The target is ADP-ribosyl-(dinitrogen reductase) hydrolase from Pseudomonadota.

Target sequence: MKNLEISGGVLDKLANKHQVERKEVEQCFRNINGPLLIDNREDHRTNPPTLWFLSYTNKGRLLKIAYIQRGSTIHLRTCYEPNQNEISIYTSHTKRRVK

Starting nanobody, numbered sequentially: EVQLVESGGRLVRTGGSLRLSCAASGRTFSINLMGWFRQAPGKEREVVAAIGWSGSSTWHADFVKGRFTISRDNAKNTVYLQMNSLKPEDTAVYYCAAMMFSAGGDLETYWGQGTQVTVSS

Every structure here is predicted, and changes in binding are judged by a computational model rather than measured.

## Step 1: Position 31

The first mutation puts tryptophan in place of Ile31, a binder CDR1 residue with no steady hold on the target. The variant is predicted to bind better and becomes the parent for the next step. Trp31 lies against target Gly34, Pro35 and Thr94, so the larger ring probably spans a gap that isoleucine cannot.

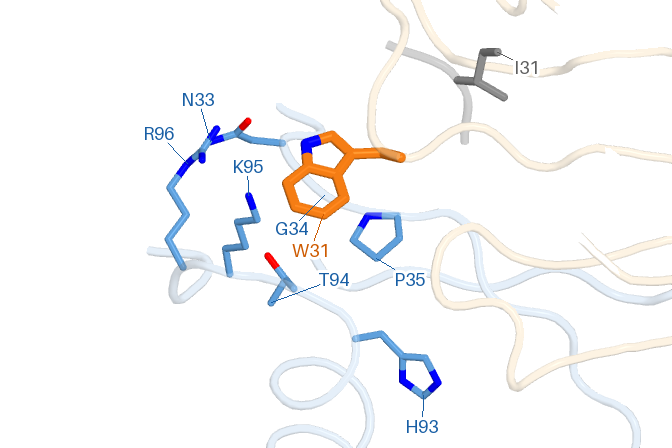
Tryptophan (orange) in place of Ile31 (gray, overlaid on the new pose), with target residues including Gly34, Pro35 and Thr94 in blue. In every panel, a dashed line is a polar contact in that particular model; a bond that most other predictions lack is treated as absent in the text.

## Step 2: Position 101

In CDR3, arginine goes in place of Phe101, which sits among target Phe29, Ile32, Leu36, Tyr67 and Ile74. This ranks higher and is kept. Of those partners Arg101 retains only Ile32, but now hydrogen-bonds to its backbone. That bond, perhaps with new contacts from binder Trp31 and Met99, seems to outweigh the lost hydrophobic packing.

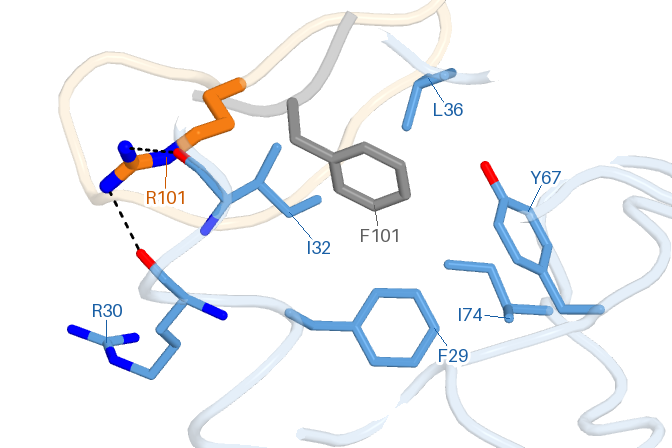
Arginine in place of Phe101, beside target Phe29, Ile32, Leu36 and Tyr67.

## Step 3: Position 105

Next comes isoleucine in place of Gly105, a CDR3 residue that grazes target Phe29 and Arg30. Predicted binding is worse, and glycine stays. Ile105 reaches target Arg30, but binder Trp31 loses target Arg97 and binder Met99 loses target Tyr67. A branched side chain may disturb a loop shape that glycine allows.

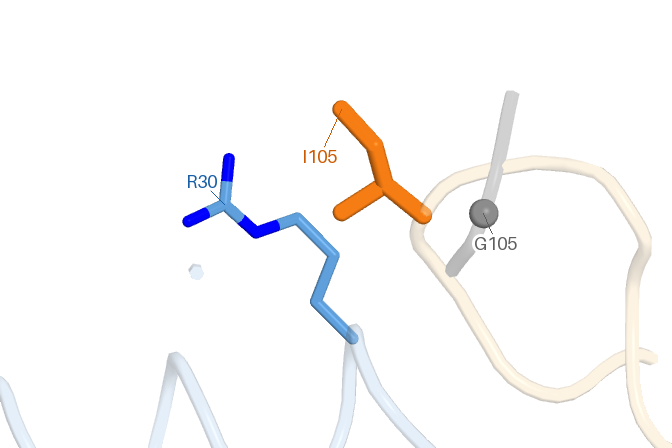
Isoleucine in place of Gly105, next to target Arg30.

## Step 4: Position 31

Isoleucine returns in place of Trp31, which now touches target Gly34, Pro35 and Arg97. The reversion ranks lower and is dropped. Ile31 only brushes Arg97, supporting the idea that this position needs reach.

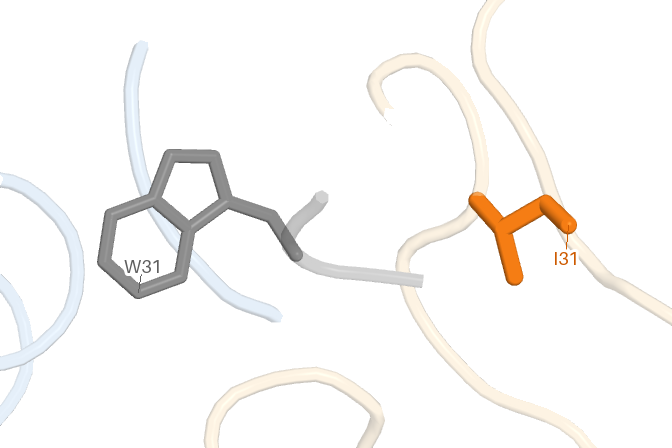
Isoleucine in place of Trp31, the parent overlaid on the new pose, with no target residue near enough to draw.

## Step 5: Positions 99 and 101

Two CDR3 mutations arrive together: threonine in place of Met99 and aspartate in place of Arg101. The methionine contacts target Leu36, Leu51, Tyr67 and Gln69, while the arginine bonds to the backbone of target Ile32. The pair is predicted to bind far worse, so the parent stands. Thr99 keeps only Leu36, and Asp101 hardly reaches Ile32. Both are shorter, and aspartate cannot donate arginine's hydrogen bond, but their effects cannot be separated.

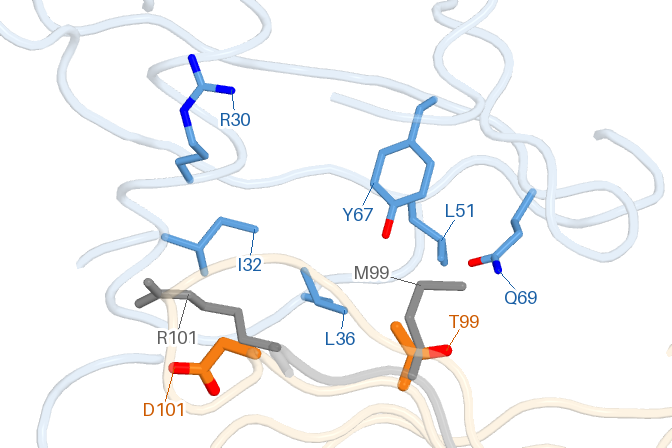
Threonine in place of Met99 and aspartate in place of Arg101, with target Ile32, Leu36, Leu51, Tyr67 and Gln69.

## Step 6: Position 52

CDR2 receives valine in place of Gly52, which makes only glancing contact with target Ile38. The design ranks higher and becomes the parent. Val52 rests on target Leu37 and Ile38, plausibly filling a hydrophobic gap. Its neighbours engage too: binder Trp53 meets target Arg96, the binder's Ser54 backbone bonds to target Arg97, and binder Ser56 bonds to target His93.

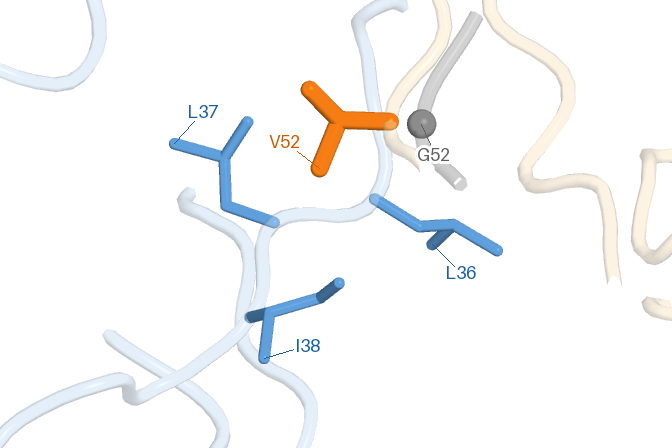
Valine in place of Gly52, with target Leu36, Leu37 and Ile38.

## Step 7: Position 56

Aspartate goes in place of Ser56, the CDR2 residue hydrogen-bonded to target His93. The ranking is essentially unchanged, and the parent is retained. Asp56 forms a salt bridge with target Arg96, but the His93 bond goes, as does binder Ser54's hold on target Arg97. Gains and losses may simply cancel.

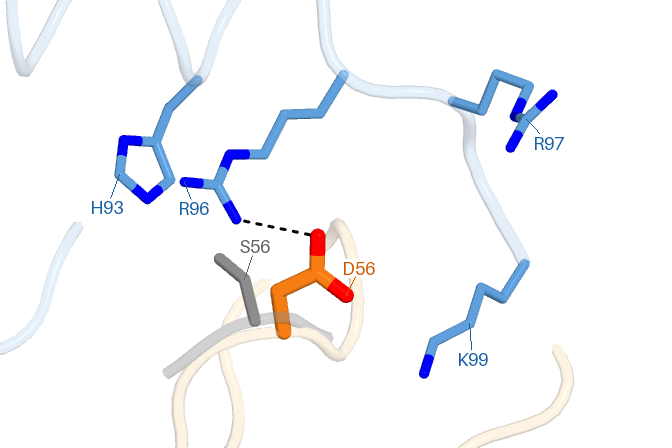
Aspartate in place of Ser56, near target His93, Arg96 and Arg97.

## Step 8: Positions 54 and 101

This step combines glutamine in place of Ser54 with aspartate in place of Arg101. The serine's backbone bonds to target Arg97, and the arginine now bonds to the backbones of target Arg30 and Ile32. The variant ranks far lower and is discarded. It cannot be placed reliably on the target, so no contacts explain the fall. Asp101 is a suspect, given step 5, but is not isolated in either step.

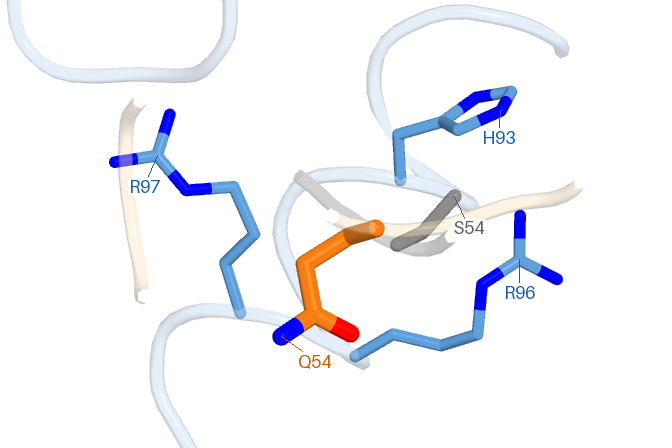
Glutamine in place of Ser54, with target His93, Arg96 and Arg97.

## Step 9: Positions 52 and 59

Leucine in place of Val52 accompanies aspartate in place of Trp59, both in CDR2. The valine touches target Leu37 and Ile38; the tryptophan lies against target Ile38, Arg45, Asn47 and Pro49 and bonds to the Thr46 backbone. Predicted binding is far worse, and neither mutation is kept. No dependable pose emerges. Trading a well-surrounded ring for a small charged group is a likely cause, though leucine could also crowd its site.

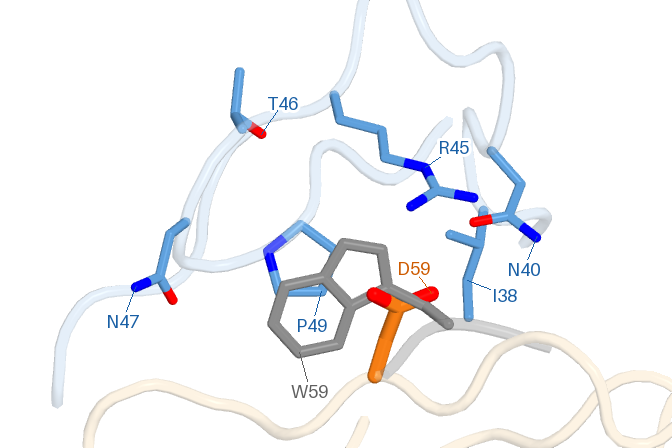
Aspartate in place of Trp59, among target Ile38, Arg45, Thr46, Asn47 and Pro49.

## Step 10: Position 33

Phenylalanine goes in place of Leu33, a CDR1 residue nestled against target Leu36, Ile38 and Leu51. It ranks far lower, leaving the parent unchanged. Phe33 keeps both leucines but loses Ile38, and binder Ser54 parts from target Arg97. The flat, rigid ring probably fits this aliphatic patch poorly.

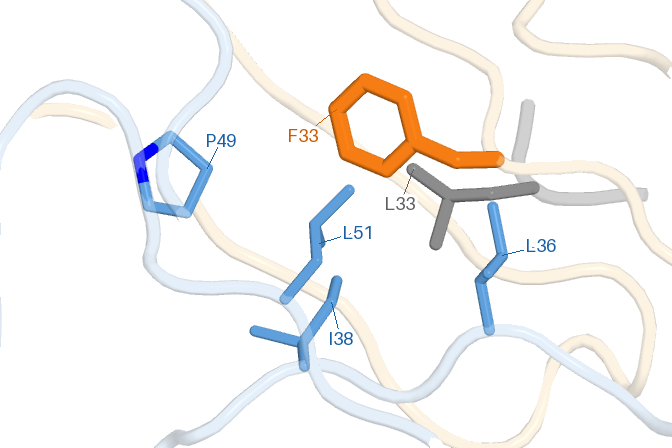
Phenylalanine in place of Leu33, facing target Leu36, Ile38 and Leu51.

## Step 11: Position 107

Here CDR3 takes arginine in place of Leu107, which contacts target Phe29 and Ile32. The variant is predicted to bind far worse and is set aside. Arg107 holds only Ile32, and several contacts outside CDR3 disappear. A charge may be unwelcome on this hydrophobic surface without hydrogen bonds to compensate.

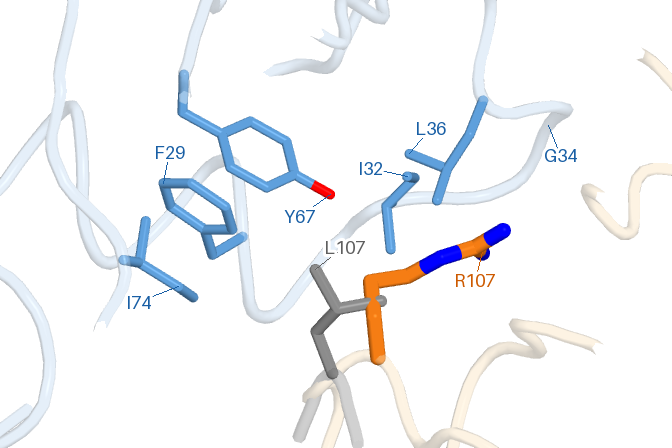
Arginine in place of Leu107, near target Phe29, Ile32, Leu36 and Tyr67.

## Step 12: Position 101

Phenylalanine comes back in place of Arg101, the binder's link to the backbones of target Arg30 and Ile32. The design ranks lower, so arginine stays. Phe101 touches Ile32 but makes neither hydrogen bond, which suggests that those bonds matter.

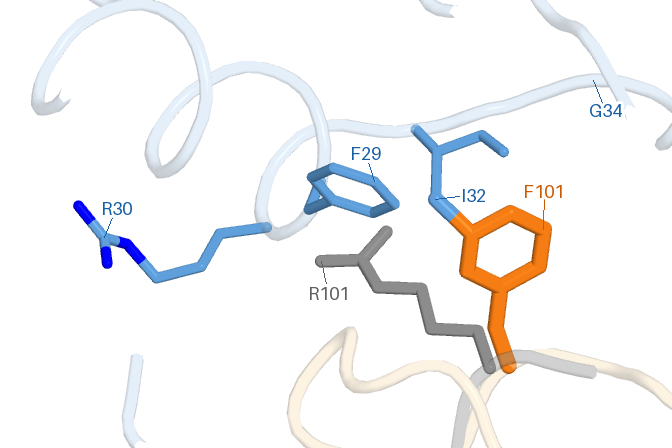
Phenylalanine in place of Arg101, with target Phe29, Arg30 and Ile32.

## Step 13: Position 101

Leucine is tried in place of Arg101, with the same backbone bonds at stake. Binding is predicted to be worse, and the parent carries on. Leu101 leans on target Ile32 without bonding, and as with phenylalanine, binder Ser54 loses target Arg97. Hydrophobic contact alone, aromatic or aliphatic, seems a poor substitute here.

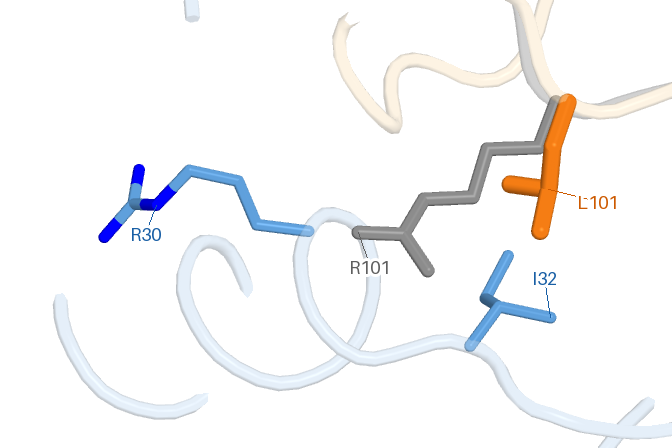
Leucine in place of Arg101, beside target Arg30 and Ile32.

## Step 14: Position 31

With Val52 now in the binder, isoleucine again goes in place of Trp31, whose ring covers target Asn33, Gly34 and Pro35. It ranks far lower, and tryptophan remains. Ile31 finds no lasting partner, binder Leu33 loses target Leu36, and binder Ser54 loses target Arg97. The ring may help seat both CDR1 and CDR2.

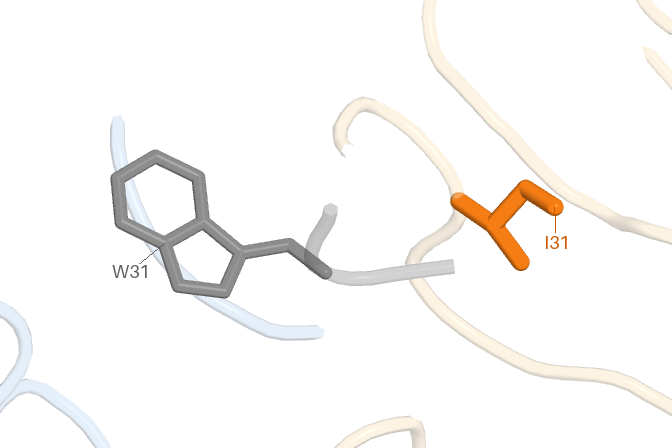
Isoleucine in place of Trp31, the parent superposed on the new pose, with no target residue within drawing range.

## Step 15: Position 59

The sole mutation is methionine in place of Trp59, which spans target Ile38 and the loop from Arg45 to Pro49. The variant is predicted to bind far worse and is not kept. Its pose is uncertain, but the result shows that changing Trp59 alone is costly, presumably because methionine offers neither the broad ring nor its hydrogen-bond donor.

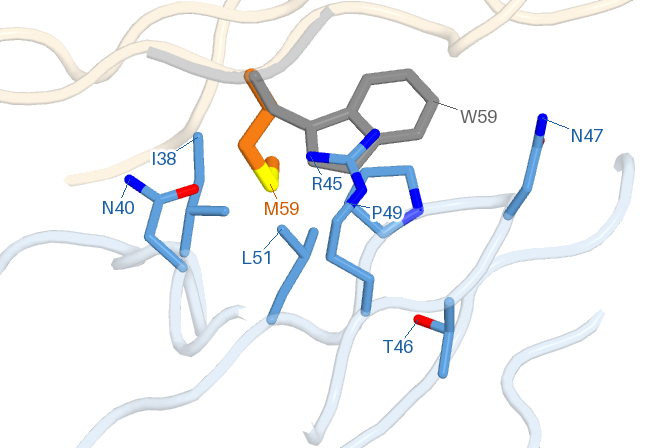
Methionine in place of Trp59, laid onto the parent's pose beside target Ile38, Arg45, Thr46, Asn47 and Pro49.

## Step 16: Position 99

Tryptophan goes in place of Met99, currently touching target Leu36 and Gln69. This ranks lower and is dropped. Despite its size, Trp99 only skims target Leu36, Leu51 and Gln69, perhaps because it is too bulky to settle between them.

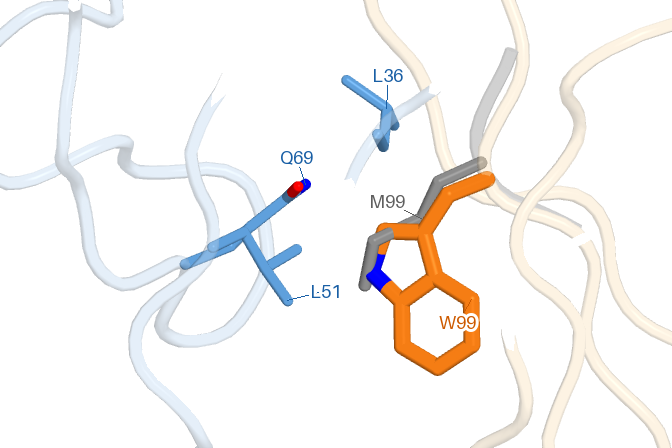
Tryptophan in place of Met99, with target Leu36, Leu51 and Gln69.

## Step 17: Position 33

Now methionine stands in place of Leu33, over target Leu36, Ile38 and Leu51. Predicted binding is far worse, so leucine is retained. Met33 touches the same residues, so its own contacts do not explain the result. CDR2 loses contacts with target Arg96 and Arg97, which may reflect a shift in how the binder sits.

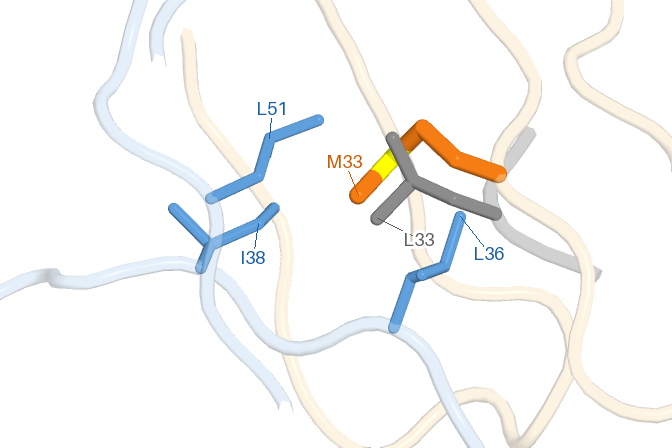
Methionine in place of Leu33, against target Leu36, Ile38 and Leu51.

## Step 18: Positions 56 and 99

Aspartate in place of Ser56 is paired with histidine in place of Met99. The serine bonds to target His93, and the methionine touches target Leu36 and Gln69. The combination ranks higher and becomes the parent. Asp56 again forms a salt bridge with target Arg96, while His99 keeps methionine's partners and adds a hydrogen bond to target Tyr67. Since Asp56 alone makes little difference in step 7, histidine is the likelier source of the gain.

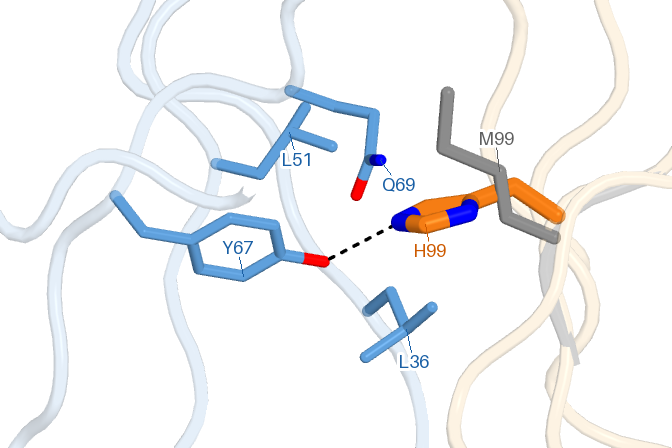
Histidine in place of Met99, among target Leu36, Leu51, Tyr67 and Gln69.

## Step 19: Position 56

Serine returns in place of Asp56, the salt-bridge partner of target Arg96. The two designs rank about level, and the parent keeps aspartate. Ser56 recovers its bond to target His93. The two polar interactions appear interchangeable, which again points to binder His99 for the previous gain.

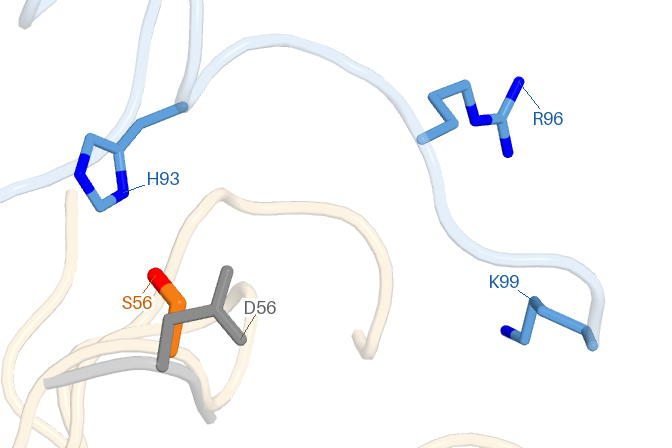
Serine in place of Asp56, near target His93, Arg96 and Lys99.

## What this target wants

The best design is the one from step 18, carrying Trp31, Val52, Asp56, His99 and Arg101. It is predicted to bind far better than the starting nanobody, with a confidently modelled interface.

Final sequence: EVQLVESGGRLVRTGGSLRLSCAASGRTFSWNLMGWFRQAPGKEREVVAAIVWSGDSTWHADFVKGRFTISRDNAKNTVYLQMNSLKPEDTAVYYCAAHMRSAGGDLETYWGQGTQVTVSS

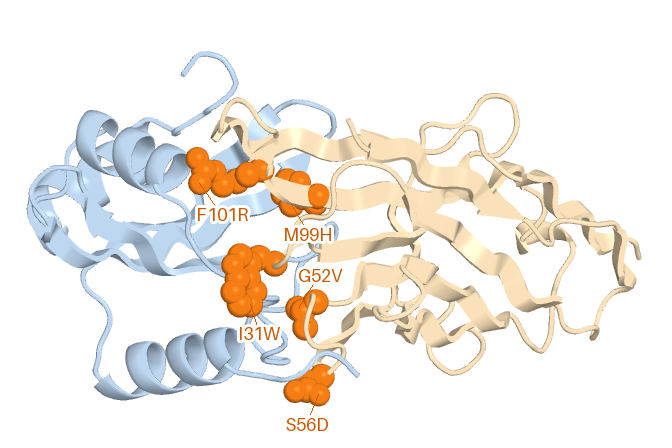
The final complex, with the target pale blue, the binder pale orange and side chains that differ from the start as orange spheres.

The predictions favor a binder that closely fits the hydrophobic patch formed by target Leu36, Leu37, Ile38 and Leu51. Binder Leu33 and Val52 serve there, and shape seems to matter, since neither phenylalanine nor methionine can stand in for the leucine. Large aromatic rings are favored on the neighbouring loops: binder Trp31 on target Gly34 and Pro35, and binder Trp59 along target Arg45 to Pro49.

In CDR3, the predictions prefer a compact hydrogen-bonding ring at 99 for target Tyr67, a long donor such as arginine at 101 for the backbone of target Arg30 and Ile32, and hydrophobic leucine at 107 against target Phe29. Binder position 56 accepts either serine or aspartate.

The computed outcomes argue against shrinking either of those tryptophans, putting a bulky residue at binder position 99 or 105, a purely hydrophobic one at 101, or a positive charge at 107.